The site in question on ClpS, the adaptor protein of the ATP-dependent Clp protease, mixes two kinds of chemistry. Its helices carry aromatic and aliphatic side chains interspersed with glutamates, next to a short, partly polar loop. A binder has to cover the greasy surface without paying too much to strip water from the acids beside it.

The target sequence is: MPKSIYTVDLVNNPKTVEWEDVDVLTATDDPFSLIVWNDEVNTFEWVIETLMEVCGQTQEQAEQCAMIIHTKGKYAVKRGSYDELKPQCDAITDRGIGATIEILSES

The starting binder, a 125-residue nanobody, is: QVQLQESGGGLVQAGGSLRLSCTTSGFTVSSYDLSWFRQAPGEEREFVGAILRFMGTTYYADSVKGRFTISRDNAKNTFYLQMNSLKTEDTAVYYCAARSRPRPTVDRPEDYDYWGQGTQVTVSS

The two are predicted to dock like this:
């Protein structure tokens, strides 16, 4: 018989993994997002400077983020743990820019 | 040493056009936020417009939108205010200004570190 049956063992081993209920656990690696919100007060340059200083973004990244925040109303500019994101979120809000930390969601 | 110097002011009829220049030294025009302000007699200094450093985004006071345009020429280390459709209420001393630190807004004179001496624009009816 052809040796193709040796690959068939993958098929014949269709072990139904109970992995179908694990989606919540796979989201825990970086479970939080730092969301920055648009407003009508802050200039693009102030948002860009803030993302560079507080979040360590390059100028190109910060420009792209600022454009998305403006056009979409908000953007997740960083993922991480709560303990990592909290001081950054506070530094952003101290600068007068809206920011929140949210659990990563699938929507 | 950072220095700014306005030029191009003068007398112009209503409906006319005028271009102001601000020549800078001691910094590169693309590295600073740059603005124009104006002051009529007896009034506080009023924001006219700005061109900001990272994206070159321009901002204008509502009273001048659609009539005034700001631009910069990095090779000449100069930025400009093109004024079209001038009105008598545009009569003022015009100042260019620069700031080294980003700020949340564009229109506060106290946020600007460096100023020119001003150039008079007079719009006659």
């Amino acid at each position: 018989m052809p040796k193709s049956i040796y690959t068939v063992d993958l098929v014949n081993n269709p072990k139904t993994v109970e992995w179908e209920d694990v989606d919540v656990l796979t989201a825990t690696d970086d479970p939080f997002s730092l969301i920055v919100w648009n407003d009508e007060v802050n200039t693009f340059e102030w948002v860009i400077e803030t993302l560079m200083e507080v979040c360590g973004q390059t100028q190109e990244q910060a420009e792209q983020c600022a454009m998305i925040i403006h056009t979409k109303g908000k953007y997740a500019v960083k993922r991480g743990s709560y303990d990592e994101l909290k001081p950054q979120c506070d530094a952003i809000t101290d600068r007068g820019i809206g920011a929140t930390i949210e659990i990563l969601s699938e929507s | 040493q950072v220095q700014l110097q306005e030029s191009g002011g003068g007398l112009v009829q209503a409906g006319g056009s005028l271009r102001l220049s601000c020549t800078t030294s001691g910094f590169t025009v693309s590295s600073y936020d740059l603005s124009w302000f104006r002051q009529a007699p007896g009034e506080e200094r009023e924001f006219v417009g700005a061109i900001l450093r990272f994206m070159g985004t321009t901002y204008y006071a509502d009273s001048v939108k659609g009539r005034f345009t700001i631009s910069r020429d990095n090779a000449k280390n100069t930025f400009y205010l093109q004024m079209n459709s001038l009105k008598t209420e545009d009569t003022a001393v015009y100042y260019c200004a620069a700031r080294s630190r980003p700020r949340p807004t564009v229109d506060r004179p106290e946020d600007y570190d460096y100023w020119g001496q001003g150039t008079q624009v007079t719009v006659s009816s």

Every structure and outcome here is a computed prediction, and none comes from an assay. Residues are numbered sequentially along each chain, not by an antibody scheme. Each variant is compared with the parent, the best design up to that point. The first parent is the starting nanobody, which cannot be placed reliably on ClpS.

When T57→S in CDR2 and R103→K in CDR3 are introduced into the parent, predicted binding holds about steady. Both substitutions are conservative, keeping a hydroxyl and a positive charge respectively. S57 grazes target F44 and E45, and K103 forms a backbone hydrogen bond with target T43, but these contacts bring no clear gain and the pair is not kept.

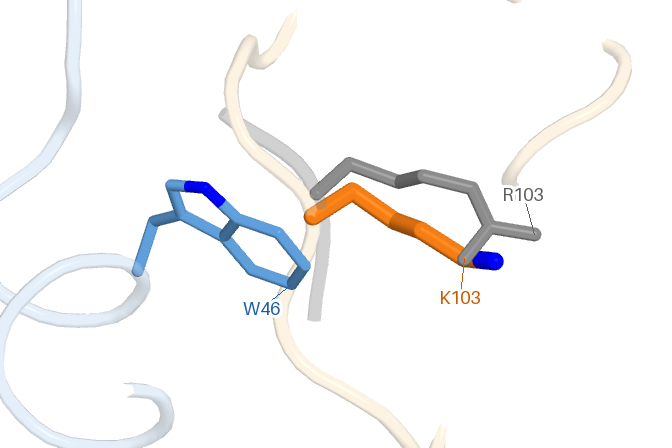
R103→K is shown with target W46, with the old side chain in gray, the new one in orange and the target in blue. Only one of the repeated predictions is pictured each time, with dashes for its possible hydrogen bonds; a bond that most other predictions lack is treated as absent in the text.

When introduced alone into this binder, R103→Y has no appreciable effect on predicted binding. A flexible cation gives way to a neutral aromatic ring, yet the nanobody's position remains uncertain. The parent stays.

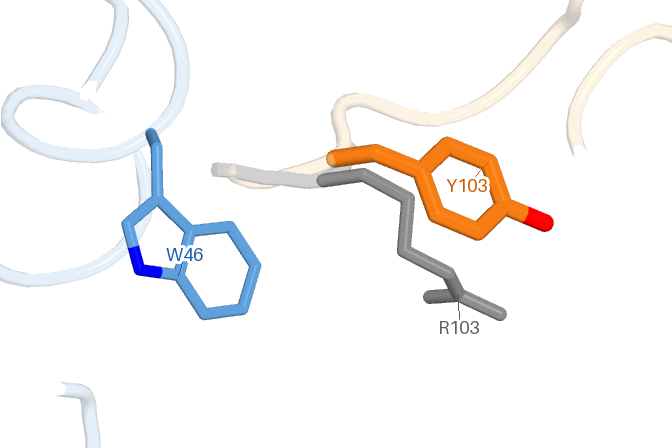
R103→Y is shown with target W46.

For the variant combining L52→I and R53→P in CDR2 with R103→D and T105→R in CDR3, the computed verdict is detrimental. Proline restricts the CDR2 backbone, while CDR3 has one charge reversed and another added. With no dependable placement before or after, contacts cannot say which change matters.

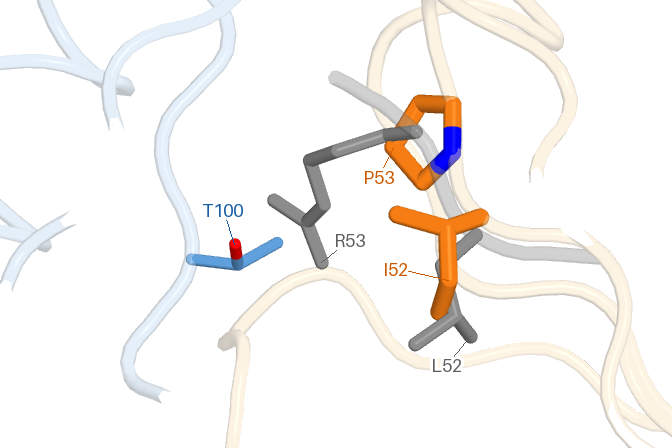
L52→I and R53→P appear with target T100, the old binder superimposed on the new pose.

Frankly, the L52→I and F54→L variant looks like a step backward in the prediction. CDR2 stays hydrophobic at both positions, but branching moves closer to the backbone at 52 and the ring is lost at 54. Less aromatic surface could be the cost, though the binding mode is too uncertain to confirm it.

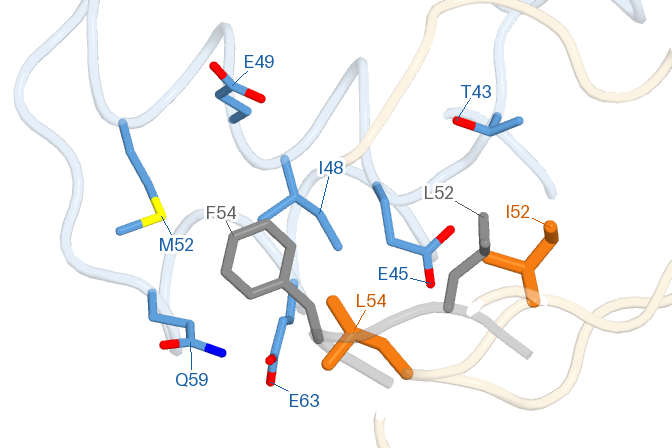
F54→L and L52→I are shown with target T43, E45, I48, E49, M52, Q59 and E63.

What G56→L, T57→R, P102→W and R103→I together do to predicted binding, relative to the parent, is reduce it. CDR2 gains bulk and charge, and CDR3 gains large hydrophobic groups. Replacing a glycine and a proline may reshape both loops, but there is no trustworthy interface to check this against.

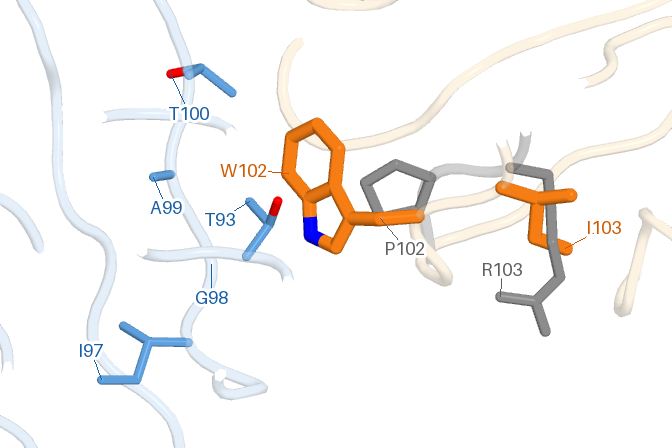
P102→W and R103→I appear with target T93, I97, G98, A99 and T100, the old binder superimposed on the new pose.

A quick look at M55→I, P102→L, P104→E and V106→Y: the set seems to hurt modelled binding. CDR3 loses both of these prolines and acquires an acid, which might loosen the loop and suit an acidic target poorly. The nanobody still has no settled position, so this is conjecture.

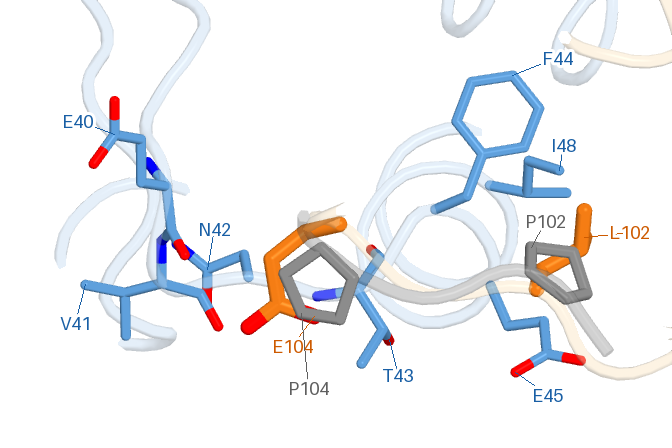
P104→E and P102→L appear with target E40 through E45 and I48, the old binder superimposed on the new pose.

When F54→L, M55→K, R103→W and P104→S enter the parent, predicted binding declines. CDR2 trades hydrophobic surface for a charge, while CDR3 trades a charge for a ring and loses a proline. No reliable contacts emerge to separate these effects.

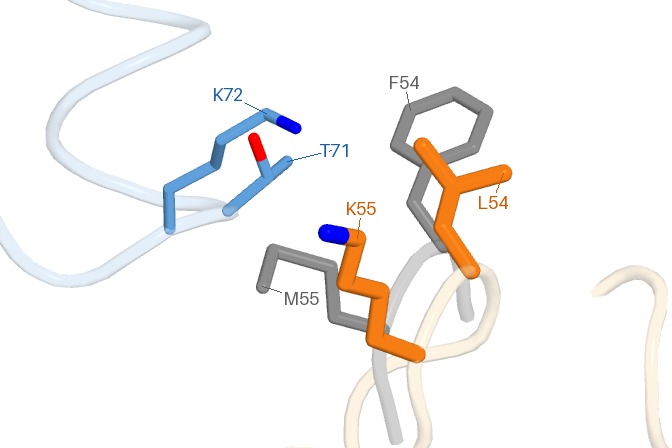
F54→L and M55→K appear with target T71 and K72, the old binder superimposed on the new pose.

Introduced together, L52→I, R53→E, T57→N and P102→Y impair predicted binding. Reversing the charge at 53 could be unwelcome near the target's glutamates, but it is one of four substitutions in a complex whose geometry is unresolved.

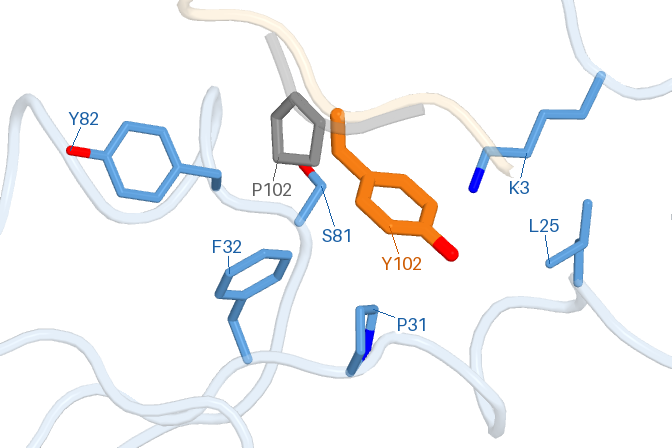
P102→Y appears with target K3, L25, P31, F32, S81 and Y82, the old binder superimposed on the new pose.

On M55→R alone, the computed verdict is unfavorable. A flexible hydrophobic side chain in CDR2 becomes a cation, and the nanobody remains without a firm placement. Contacts offer no explanation, but the result suggests that this position prefers nonpolar character despite the many acids on ClpS.

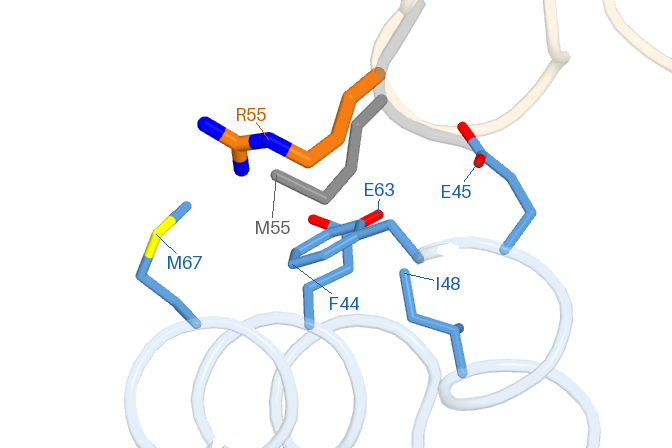
M55→R is shown with target F44, E45, I48, E63 and M67.

In all honesty, the G56→Y and P102→S variant looks like a wash for predicted binding. Adding a ring to CDR2 and relaxing the CDR3 backbone leaves the docking as ambiguous as before. The starting nanobody is still the parent.

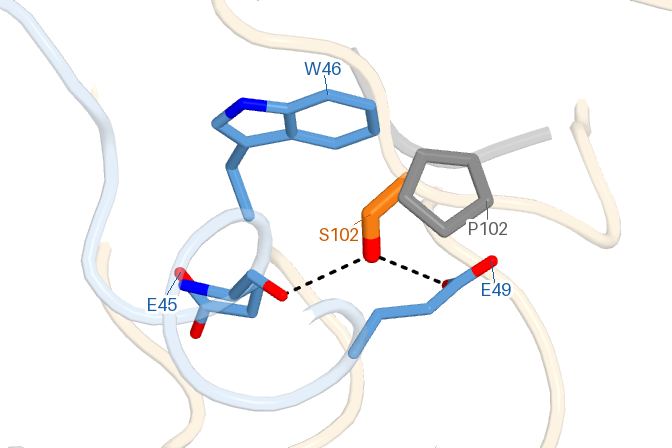
P102→S is shown with target E45, W46 and E49.

What F54→W does to predicted binding, relative to the parent, is improve it. Where F54 has no contacts that can be trusted, W54 lies against target E45, I48, E49 and Q59 and makes a backbone hydrogen bond with E45. An indole is broad enough to cover both an isoleucine and the carbon stems of polar neighbors, which plausibly helps this version of CDR2 settle on the helices. W54 is carried forward.

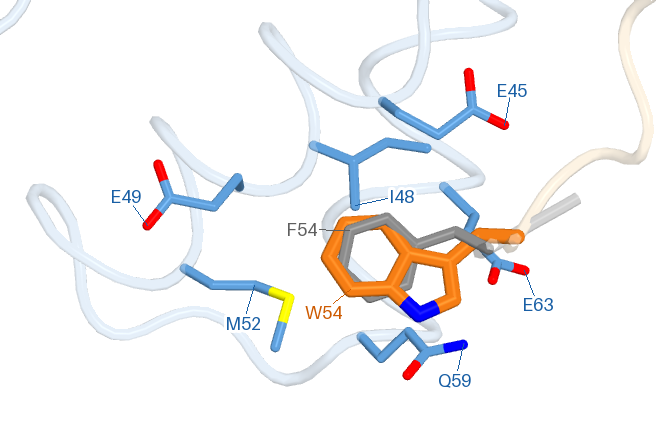
F54→W is shown with target E45, I48, E49, M52, Q59 and E63.

A brief check of T57→A: it seems neutral for modelled binding. T57 only brushes target F44 and E45, and alanine retains a faint contact with F44. The threonine's hydroxyl and methyl apparently contribute little here, and the parent is unchanged.

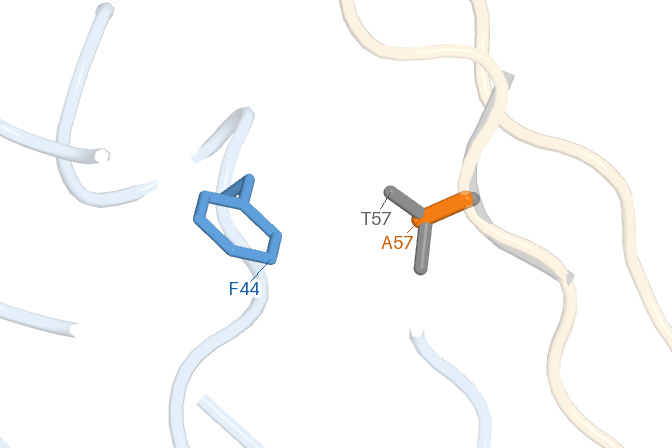
T57→A appears with target F44, the old binder superimposed on the new pose.

When L52→G and R103→Y are introduced into the parent, predicted binding improves greatly. L52 rests against target T43 and E45, whereas glycine hardly reaches E45. Y103 keeps the backbone hydrogen bond that R103 makes with target T43. Elsewhere, W54 gains packing against target M52 and a hydrogen bond to target Q59, while W54 and M55 both lose their backbone hydrogen bonds with E45. Binder D33, in CDR1, comes close to the like-charged E45.

Removing the leucine may let CDR2 reseat so that the indole fits better. R103→Y alone is neutral in the starting nanobody, but that is a different background, so neither substitution can take sole credit. Both join W54 in the parent.

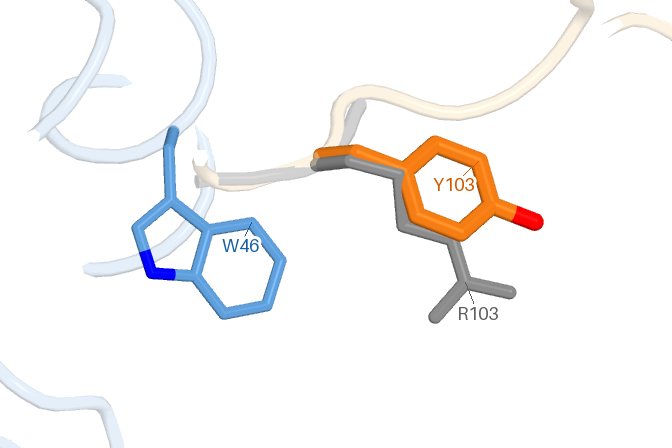
R103→Y is shown in this variant with target W46.

When introduced into this binder, R53→Y and Y103→I severely impair predicted binding. In the parent, R53 makes only glancing contact with target E45, and Y103 has its backbone hydrogen bond with T43. The variant loses its defined placement altogether, which such modest contacts do not readily explain. A rigid ring may fit poorly at 53, or a β-branched residue may disturb the backbone at 103. Neither is kept.

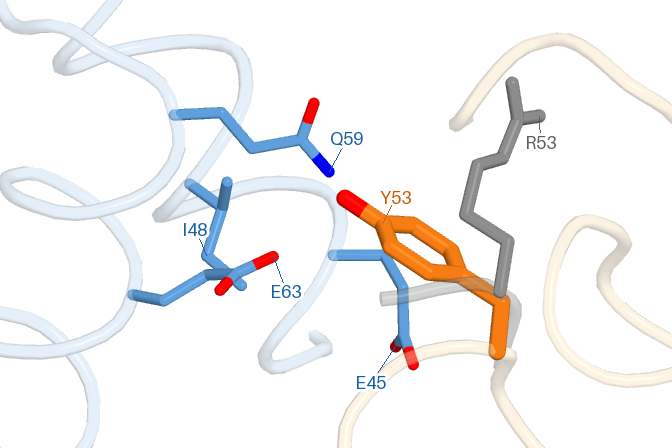
R53→Y is shown with target E45, I48, Q59 and E63.

For M55→I with S100→E, the computed verdict is strongly detrimental. The parent's M55 sits against a hydrophobic cluster of target F44, I48 and M67, while S100 in CDR3 has no consistent target contact. After the change, no credible interface remains. Isoleucine lacks methionine's reach, and a new glutamate could repel the acidic site or distort CDR3, but this pair does not distinguish the possibilities. The parent stands.

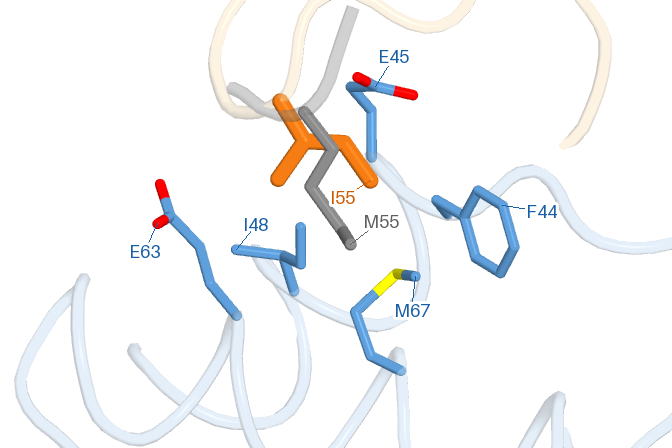
M55→I is shown with target F44, E45, I48, E63 and M67.

Frankly, the variant with R53→M, W54→F, M55→I and T57→A looks like an improvement in predicted binding. M53 packs against target E45, which arginine only grazes. F54 preserves the tryptophan's packing with target E45, I48, M52, Q59 and E63, but gives up E49 and the hydrogen bond to Q59. I55 keeps target F44 and exchanges I48 and M67 for E63. A57 rests on F44, as T57 does in the current parent, and binder Y59 gains packing against E45.

Closer coverage of E45 may outweigh the lost contacts, though no substitution is isolated. Tryptophan is evidently dispensable at 54 in this remodelled loop. I55 is also tolerated, which suggests that the preceding loss owes something to S100→E or to the isoleucine's different neighbors. All four substitutions are carried forward.

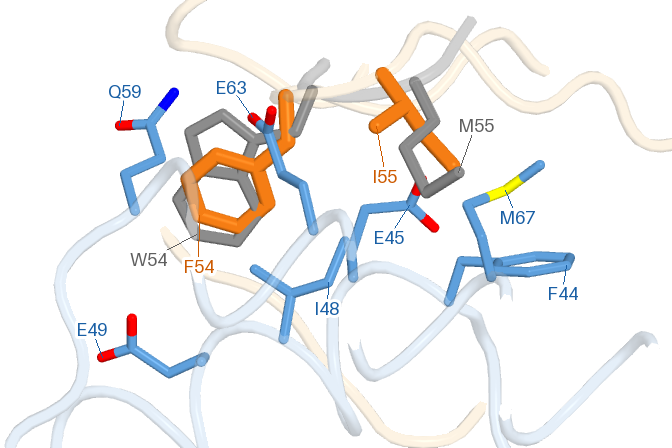
W54→F and M55→I are shown with target F44, E45, I48, E49, Q59, E63 and M67.

What D33→L and I55→L do to predicted binding, relative to the parent, is reduce it sharply. L33 removes the like-charge pairing with target E45 but scarcely contacts that residue. L55 loses the isoleucine's packing with target F44 and E63 and merely skims M67. Binder M53 and F54 gain backbone hydrogen bonds with E45, while Y59 loses its packing there. The lost packing probably costs more than the charge relief and new bonds return, although D33 may also have a structural role.

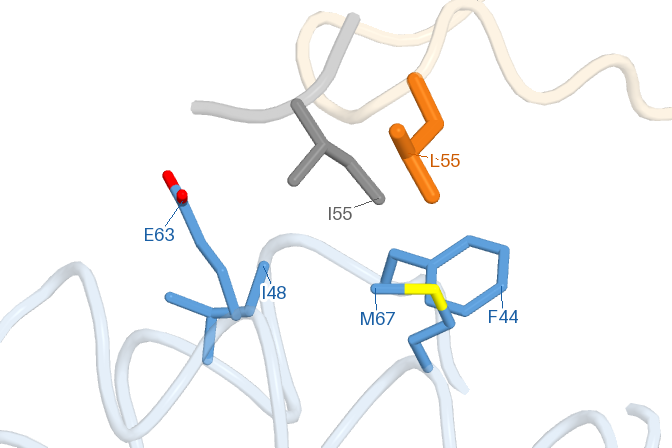
I55→L is shown with target F44, I48, E63 and M67.

A quick pass over P102→S and P104→T: the pair seems to hurt modelled binding badly. In the parent, P102 lies against target E45, W46 and E49, while P104 meets W46 and shares a main-chain hydrogen bond with T43. With small hydroxyl-bearing residues in their place, the nanobody can no longer be positioned with confidence. Proline rings sit well on aromatic faces and stiffen loops, so the pair likely sacrifices both packing and backbone alignment. The prolines stay.

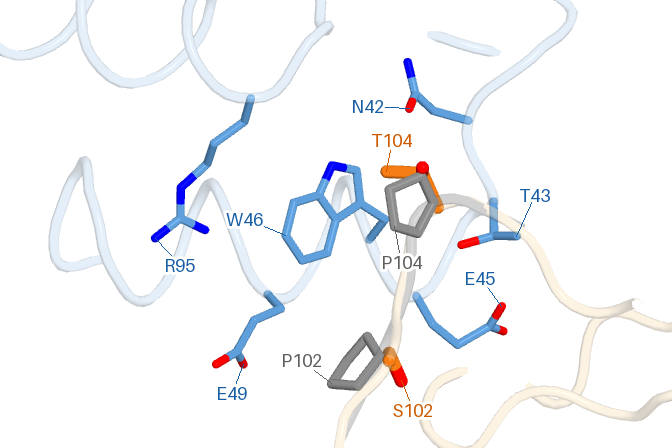
P104→T and P102→S appear with target N42, T43, E45, W46, E49 and R95, the variant superimposed on the parent's pose.

The best design overall is therefore the parent carrying L52→G, R53→M, M55→I, T57→A and R103→Y, with position 54 back at its original phenylalanine. It is predicted to bind far better than the starting nanobody, and its interface is modelled with confidence.

Its sequence is: QVQLQESGGGLVQAGGSLRLSCTTSGFTVSSYDLSWFRQAPGEEREFVGAIGMFIGATYYADSVKGRFTISRDNAKNTFYLQMNSLKTEDTAVYYCAARSRPYPTVDRPEDYDYWGQGTQVTVSS

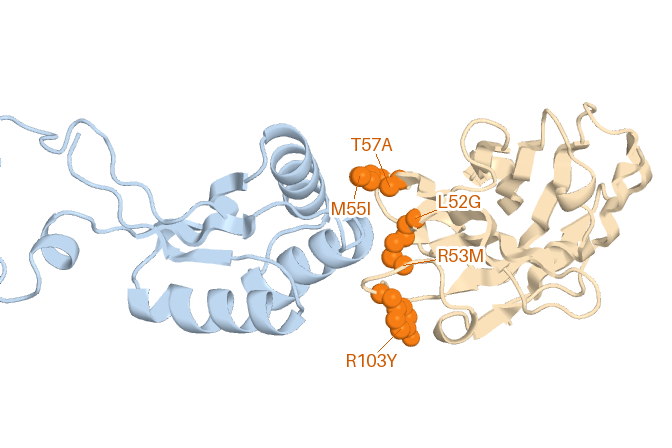
The whole final complex shows ClpS in pale blue and the nanobody in pale orange, with side chains that differ from the start as orange spheres.

The predictions favor a binder that meets this acidic site mainly with neutral, closely fitting side chains. In CDR2, that means an aromatic residue at 54 spanning target E45, I48, M52, Q59 and E63, with tryptophan or phenylalanine serving according to the surrounding loop. Position 55 suits a hydrophobic residue that reaches target F44, either methionine or, with suitable neighbors, isoleucine. The best combination also has small residues at 52 and 57 and methionine at 53 against E45. Binder Y59, never itself substituted, packs against target T43 and E45 and hydrogen-bonds to E45 and the backbone of F44.

In CDR3, the predictions favor prolines at 102 and 104 against target W46, with backbone hydrogen bonds from 103 and 104 to target T43. The best design has tyrosine at 103, although arginine and lysine make the same bond.

The clearest thing to avoid is arginine at 55, which lowers predicted binding on its own. Leucine at 54 or 55, glutamate at 100, tyrosine at 53 with isoleucine at 103, and removal of both prolines are also suspect, though the evidence comes only from combined substitutions. Binder D33 beside target E45 looks like a flaw, but the only variant that removes it also changes 55 and is predicted to bind far worse, so any attempt to relieve that repulsion should preserve the packing around F44 and E45.